The target is a VOC domain-containing protein from Mycobacteriaceae.

Target sequence: MTSGHRLTHVGLCVRDIERSTEFYCAAMGFVKVRQMYVDDDATARLLDVDDLVLELVYLERDGVRLELLGYARPGTIGATGPRAMNALGFTHLSFRVDDVDALAGTIVAHGGQLLAGRTVIFSGKSRGLMLTDPDGNLLELIERTPPS

Starting binder: NRIIEILRKSIRKLEKAQDGLFEAIKILREELERQGGDDEEIKRAIEALQREVDELAKVQRAMMREIVELKDAQ

Folding the sequences together gives this model.
Amino acid sequence: MTSGHRLTHVGLCVRDIERSTEFYCAAMGFVKVRQMYVDDDATARLLDVDDLVLELVYLERDGVRLELLGYARPGTIGATGPRAMNALGFTHLSFRVDDVDALAGTIVAHGGQLLAGRTVIFSGKSRGLMLTDPDGNLLELIERTPPS
Amino acid sequence: NRIIEILRKSIRKLEKAQDGLFEAIKILREELERQGGDDEEIKRAIEALQREVDELAKVQRAMMREIVELKDAQ
Repeated sequence: MTSGHRLTHVGLCVRDIERSTEFYCAAMGFVKVRQMYVDDDATARLLDVDDLVLELVYLERDGVRLELLGYARPGTIGATGPRAMNALGFTHLSFRVDDVDALAGTIVAHGGQLLAGRTVIFSGKSRGLMLTDPDGNLLELIERTPPS
Repeated sequence: NRIIEILRKSIRKLEKAQDGLFEAIKILREELERQGGDDEEIKRAIEALQREVDELAKVQRAMMREIVELKDAQ
């Protein structure tokens, strides 16, 4: 087996790591697989955040590892509303869903938000919904086509 | 700062205990899948271990908050 690089996780900065962990586990079906705290100088230099105190929670589903980053020090910065889809950067998570209405209800019950006017029916009759997590990060739900 | 180092070491010890709990949870989840996902005793064991992880996390977070306070005080 040849050595090579491997994608290990995608990072998501959140304002309240306890709230976001609950959201992604209870609403989005992730399981927590590790947590840790870091405040060492090497990590601070790597992330370019002076004198940080950082909580990390690792969540998994479907072969994907999501790393939640909670900056206890110095706290979080940035806008809290949903990003424009055509702004540069990572844009959203997408899920193929059997019952989009049930999942959307669960998302809202756990502090997410269904975005007004962002519900569509595609030409194949599958539905698409756009929601956010508690920090405004975009979640796309695409209805799974019923089997024939 | 000596107090910060003590707190760091304590957090690391609790992380090692949590790592063991996460490994046990992983094994139980794999066994639950082999049983078709319906073994109620395995489900309860997973939930109990997850609660223990969460209780350790609360202690670690309290120590982390103290580290933040000490760093802010210079």

Every structure and every effect on binding here is a computed prediction, with nothing measured.

The first candidate combines I4P and R12Y, and predicted affinity declines from the starting design, which remains the incumbent. Both sit in the binder's first helix. Ile4 only grazes target Asp39, and neither Pro4 nor either residue at position 12 holds a steady contact. Proline may disturb the helix, but the two mutations can't be judged separately.

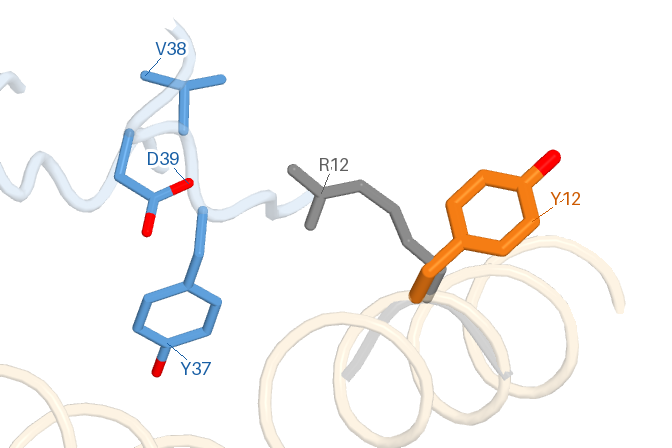
R12Y and target Tyr37, Val38 and Asp39, with the old side chain in gray, the new one in orange and the target's residues in blue. In every panel, a dashed line is a polar contact in that particular model; some don't hold up in repeat predictions, and the text doesn't count them.

Next is K71E, near the end of the second helix, and the computed verdict is a loss. Binder Lys71 forms salt bridges with target Asp39 and Asp51, hydrogen-bonds to the Asp39 backbone, and lies against Val53 and Arg73. Glutamate keeps only Arg73, now as a salt bridge. That is probably poor compensation for putting a negative charge near two aspartates.

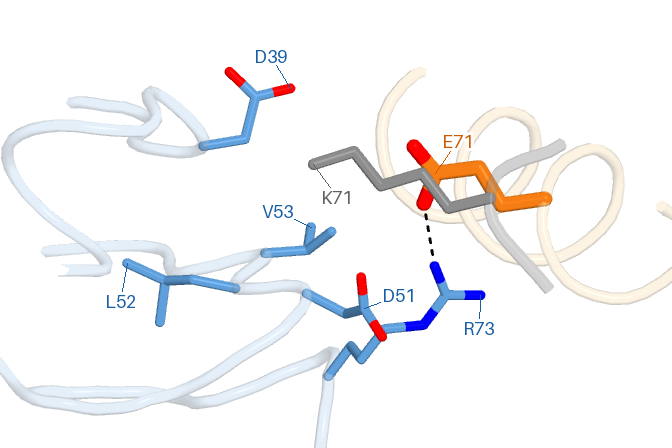
K71E with target Asp39, Asp51, Val53 and Arg73.

Q60I is flagged as a possible affinity gain and becomes the incumbent. In the second helix, both glutamine and isoleucine rest against target Tyr37, but a branched hydrocarbon plausibly suits the aromatic ring better than a polar amide does. Binder Glu15 also settles against Tyr37, while binder Gln18 and Met64 lose touch with target Gln35 and Ala72, respectively.

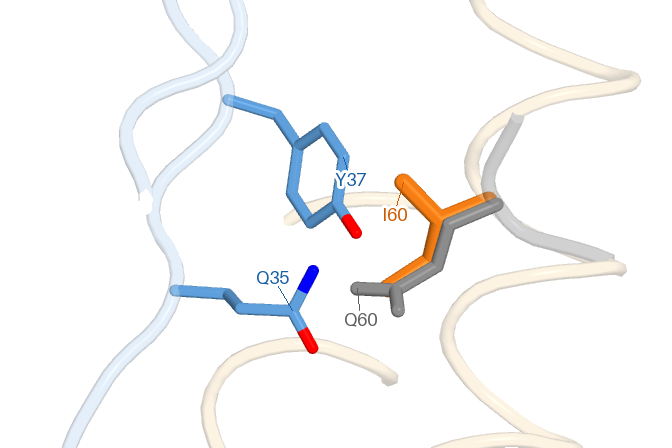
Q60I with target Gln35 and Tyr37.

Against the target, E15D makes for a worse predicted binder, so Glu15 stays. Either acid can hydrogen-bond from the first helix to the backbone of target Tyr37, but aspartate, one methylene shorter, no longer packs against that residue. Binder Lys71 also loses its salt bridge to target Asp39. The extra reach of glutamate seems useful.

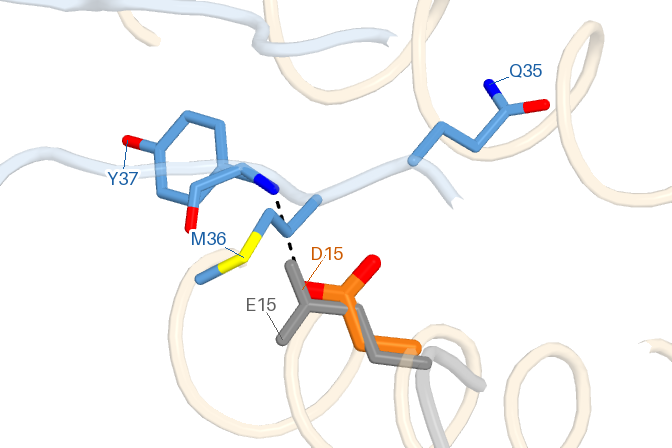
E15D with target Gln35, Met36 and Tyr37.

K71D is a probable impairment, and a large one, so the lysine is kept. Like glutamate, aspartate pairs with target Arg73 but gives up Asp39, Asp51 and Val53, along with the hydrogen bond the incumbent makes to the Leu52 backbone. Both acids point to a site that prefers a long, positive side chain.

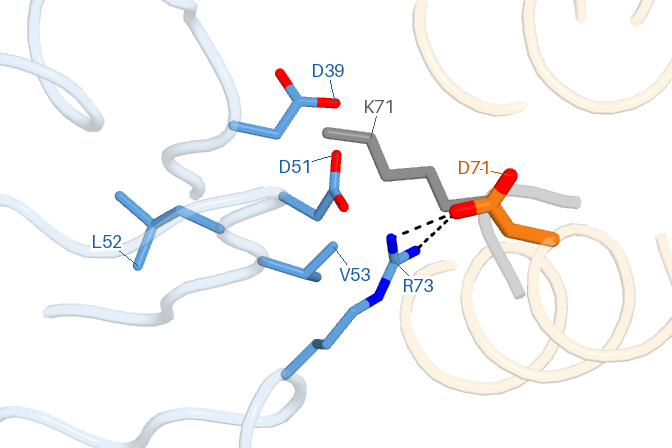
K71D with target Asp39, Asp51, Leu52, Val53 and Arg73.

Owing to D54A and M64L together, the modelled complex weakens, and neither is retained. Alanine removes the salt bridge from binder Asp54 to target Lys32, while Leu64 covers target Tyr37 and Val53 much as methionine does. The missing charge pair is the visible suspect, though leucine's different shape could also matter.

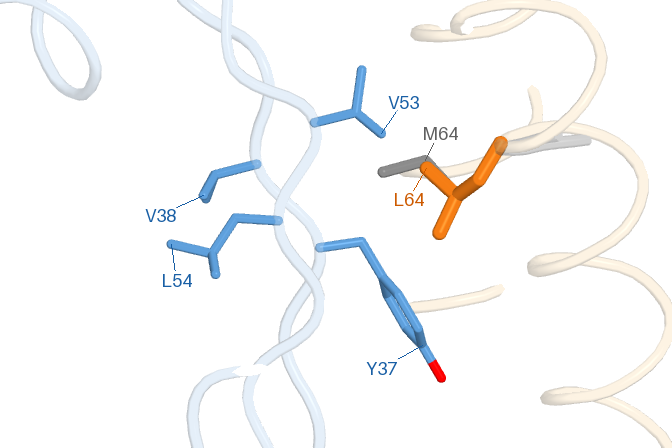
M64L with target Tyr37, Val38, Val53 and Leu54.

With I67T, predicted affinity falls far below the incumbent's. Ile67, in the second helix, only brushes target Asp39 and Val53, and threonine makes no lasting contact. Elsewhere, binder Ile11 comes off target Tyr37 and binder Val68 off target Ala72. My inference is that the isoleucine's hydrophobic bulk supports the surrounding interface, despite its light direct contact.

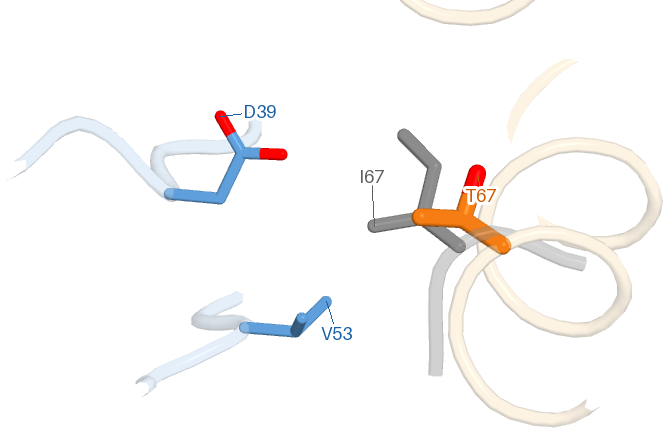
I67T with target Asp39 and Val53.

For R29H plus I60L, the computed verdict is a loss, leaving the incumbent in place. Arg29, late in the first helix, lies against target Val31, and the shorter histidine drops that contact. Leu60 still meets target Tyr37, but binder Glu15 stops packing there. Either mutation could be responsible.

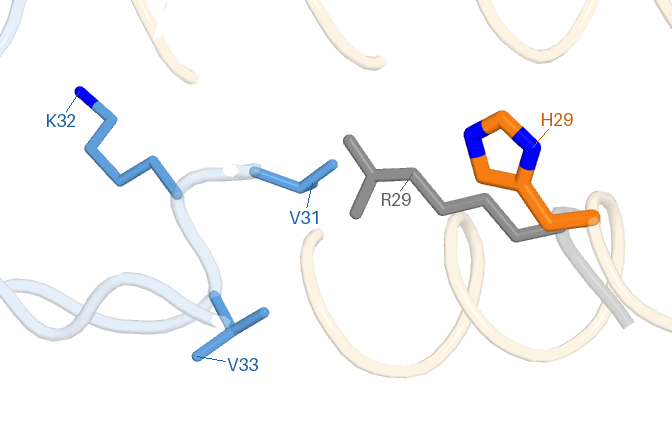
R29H with target Val31, Lys32 and Val33.

V53E is flagged as probably making no difference to affinity, and it isn't adopted. Binder Val53, in the second helix, is only just in touch with target Lys32 and Gln35, whereas glutamate lies along Lys32 and forms a salt bridge. Meanwhile, binder Lys71 loses its bridge to target Asp39, and binder Glu15 its packing on Tyr37. These changes may cancel, and a second acid may add little when binder Asp54 already serves that lysine.

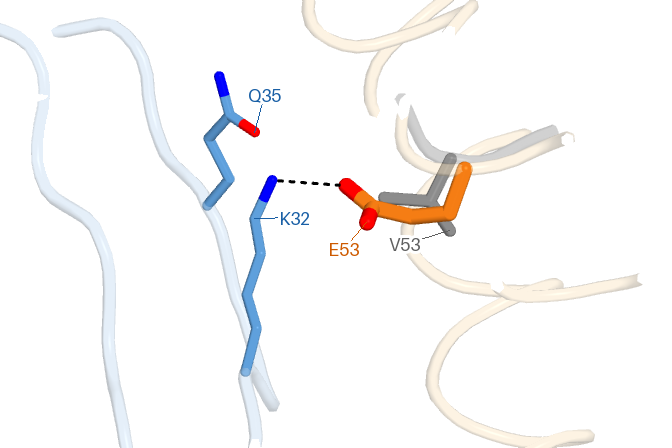
V53E with target Lys32 and Gln35.

D72P makes for a worse binder in the prediction and is set aside. At the end of the second helix, Asp72 forms a salt bridge with target Arg73, which proline trades for a hydrogen bond through its backbone. Neighboring Lys71 loses its bridge to target Asp39 as well. Both the missing charge and a distorted final turn are plausible causes.

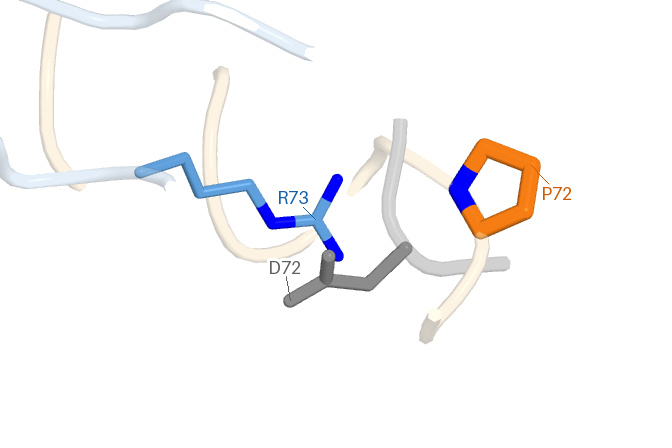
D72P with target Arg73.

I3E with M64Q is a probable improvement, and both pass into the new incumbent. Position 3 has no steady target contact before or after. Gln64 preserves methionine's packing against target Tyr37 and Val53, and adds a hydrogen bond to the backbone of target Leu54. An amide of similar length that can satisfy a backbone group is an attractive explanation, but I3E may contribute too.

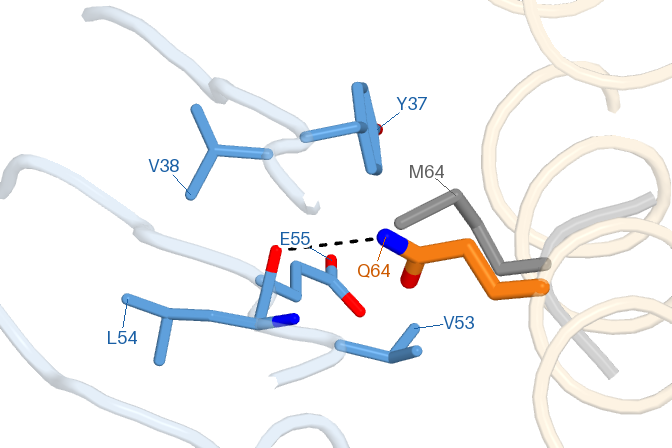
M64Q with target Tyr37, Val53, Leu54 and Glu55.

With A57P, the complex is predicted to weaken, so alanine stays. Binder Ala57 skims target Gln35 and Tyr37, and proline packs more definitely against Gln35. The contacts don't explain the decline. A likely cost is that proline, lacking a backbone NH, interrupts hydrogen bonding in the middle of the second helix.

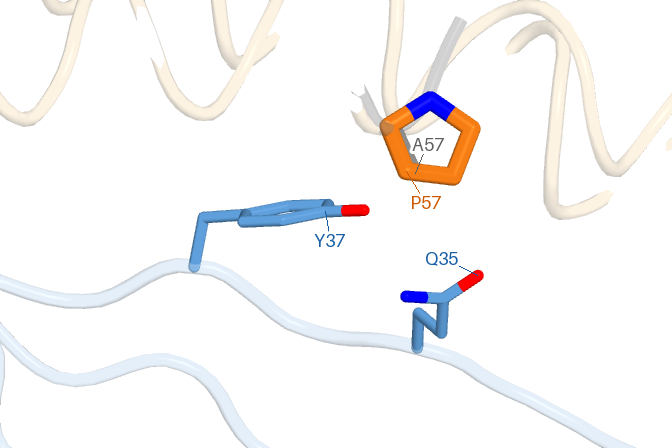
A57P with target Gln35 and Tyr37.

For I67G, predicted affinity declines steeply from the incumbent. Glycine gives up the faint contacts with target Asp39 and Val53, and two other hydrogen bonds disappear: binder Arg8 to the target Asp39 backbone, and binder Gln64 to the target Leu54 backbone. Both threonine and glycine reduce hydrophobic bulk and favor helices less, which suggests a structural role for Ile67.

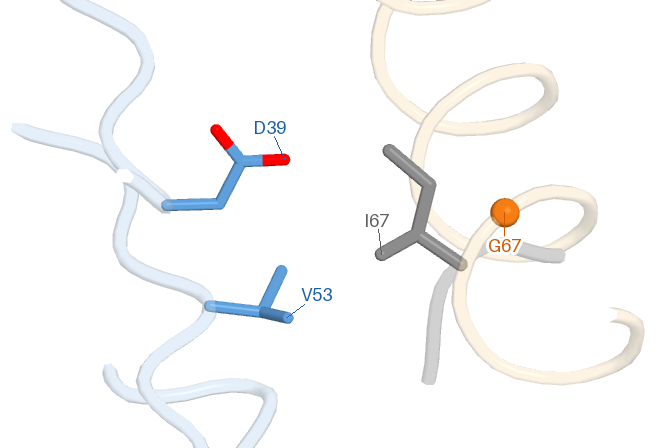
I67G with target Asp39 and Val53.

On I60T, the computed verdict is a heavy loss, and Ile60 is retained. Threonine still touches target Tyr37, but binder Gln18 no longer packs against that residue, and binder Arg8 and Lys71 lose their hydrogen bonds to the target Asp39 backbone. Threonine branches like isoleucine yet is smaller and polar, so nonpolar surface seems to be what counts here.

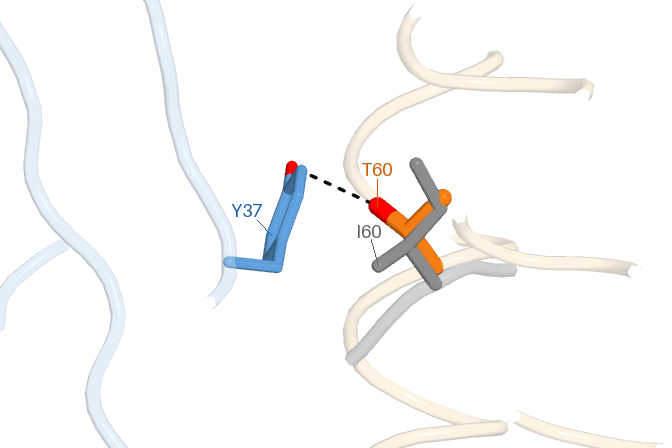
I60T with target Tyr37.

Q18K is flagged for a possible large affinity loss and is dropped. In the incumbent's first helix, Gln18 both packs against target Tyr37 and hydrogen-bonds to it. With lysine, no reliable bound arrangement emerges, so there are no new contacts to interpret. A charged amine may be a poor substitute for a neutral amide that can both donate and accept hydrogen bonds.

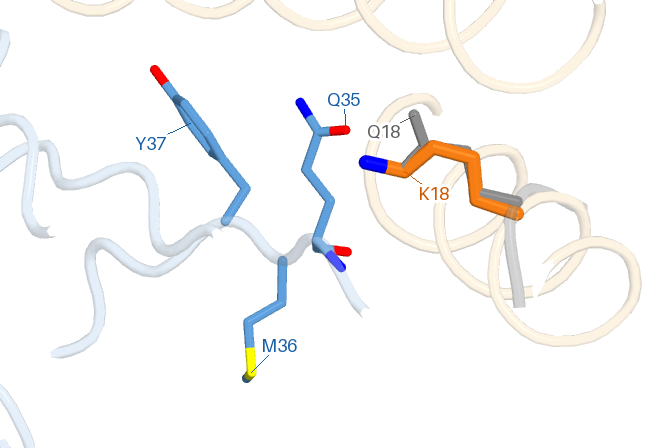
Q18K with target Gln35, Met36 and Tyr37.

Together, R8H and K58Y make for a worse predicted binder, and the incumbent stands. Arg8, early in the first helix, grips target Asp39 through packing, a salt bridge and a backbone hydrogen bond. Histidine still packs and hydrogen-bonds there, without the salt bridge, and binder Lys71 loses its own bridge and hydrogen bond to Asp39. Position 58 stays clear of the target either way, but its share of the decline is unknown.

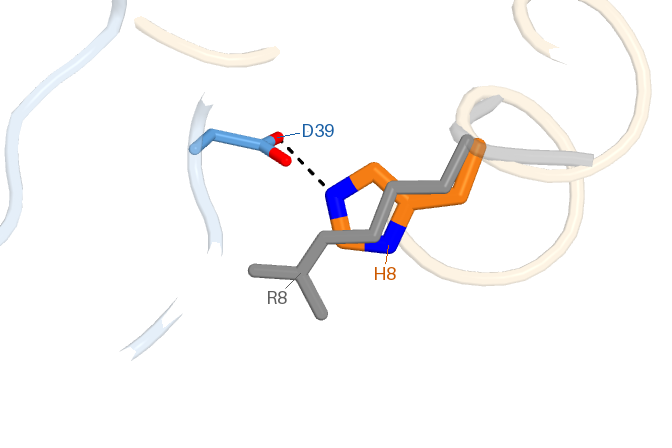
R8H with target Asp39.

Q64R is a probable impairment, and a severe one, so glutamine remains. Arginine keeps the packing on target Tyr37 and Val53, reaches Ala72 and forms a salt bridge with Glu55. However, the hydrogen bond to the target Leu54 backbone goes, and binder Gln18 lets go of target Tyr37. The larger, charged group probably unsettles this region more than its salt bridge is worth.

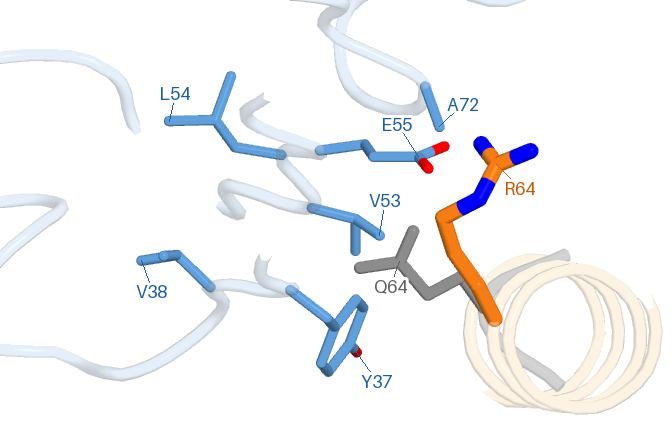
Q64R with target Tyr37, Val53, Leu54, Glu55 and Ala72.

Owing to R61S, the predicted complex weakens sharply, and the incumbent is unchanged. Arg61 extends from the second helix to lie against target Glu55 and pair with its charge. The serine candidate can't be placed on the target with confidence. Serine has neither the reach nor the charge, so this pairing may be an important anchor.

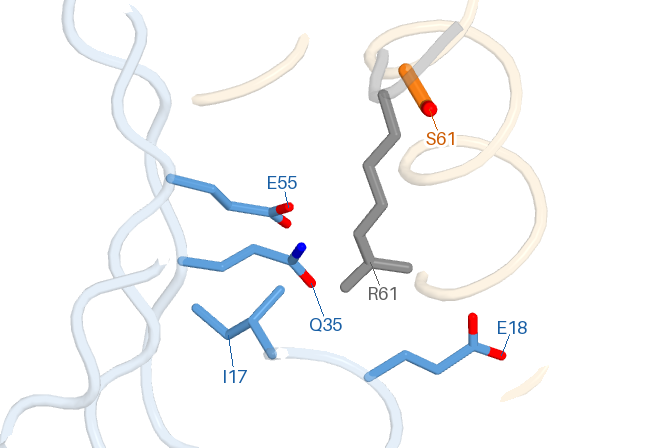
R61S with target Glu18, Gln35 and Glu55.

With R8S, predicted affinity improves on the incumbent, and the mutation is kept. Serine replaces arginine's several interactions with a hydrogen bond to target Asp39. Binder Lys71 loses its bridge and hydrogen bond to that aspartate, while binder Arg61 gains packing and a salt bridge with target Glu18. The Asp39 salt bridges thus look dispensable. Histidine loses them too and fares worse, so serine's small size may help the binder settle, though K58Y clouds that comparison.

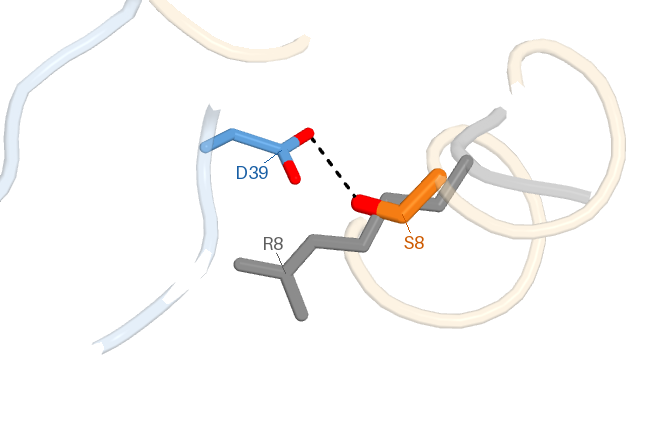
R8S with target Asp39.

The best design overall carries I3E, R8S, Q60I and M64Q. It is predicted to bind far better than the starting design, with a confidently modelled interface.

Final binder: NREIEILSKSIRKLEKAQDGLFEAIKILREELERQGGDDEEIKRAIEALQREVDELAKVIRAMQREIVELKDAQ

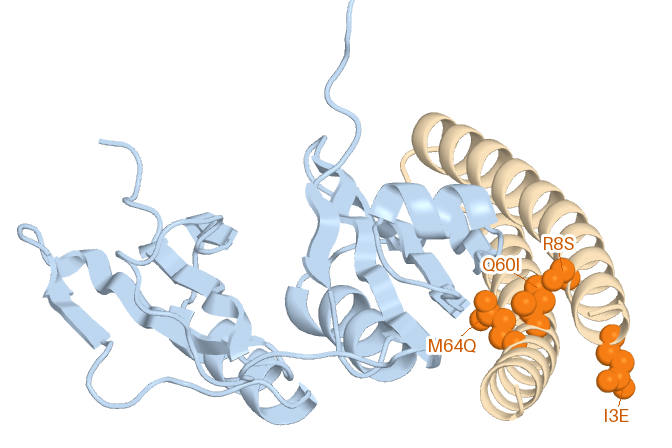
The final complex, with the target in pale blue, the binder in pale orange and the side chains that differ from the start as orange spheres.

For this target, the predictions favor surrounding its Tyr37 with well-fitted side chains from both binder helices. That means hydrophobic Ile11 and Ile60, the full length of Glu15, and a neutral amide at Gln18. Binder Gln64 fits too, packing there while bonding to the target Leu54 backbone, although it was only introduced alongside I3E. Binder Ile67 appears to provide hydrophobic support, while Phe22 and Val68, neither of them varied, cover the target's Lys32 to Gln35 strand and its Val53, Ala72 and Arg73, respectively.

Around that center, the predictions favor long, positive side chains at binder positions 61 and 71, with Arg61 facing target Glu18 and Glu55, and Lys71 facing target Asp51. Binder Asp72 pairs usefully with target Arg73, and a small hydrogen-bonding residue at position 8 suits target Asp39. Binder Asp54 against target Lys32 and Arg29 against target Val31 look worth keeping, on weaker evidence.

The predictions argue against acids at binder position 71, lysine at 18, arginine at 64, shortening the side chains at 15 or 61, small or polar replacements at 60 and 67, and prolines in the helices. An extra salt bridge is not enough to earn a better prediction when the packing and hydrogen bonds around it suffer.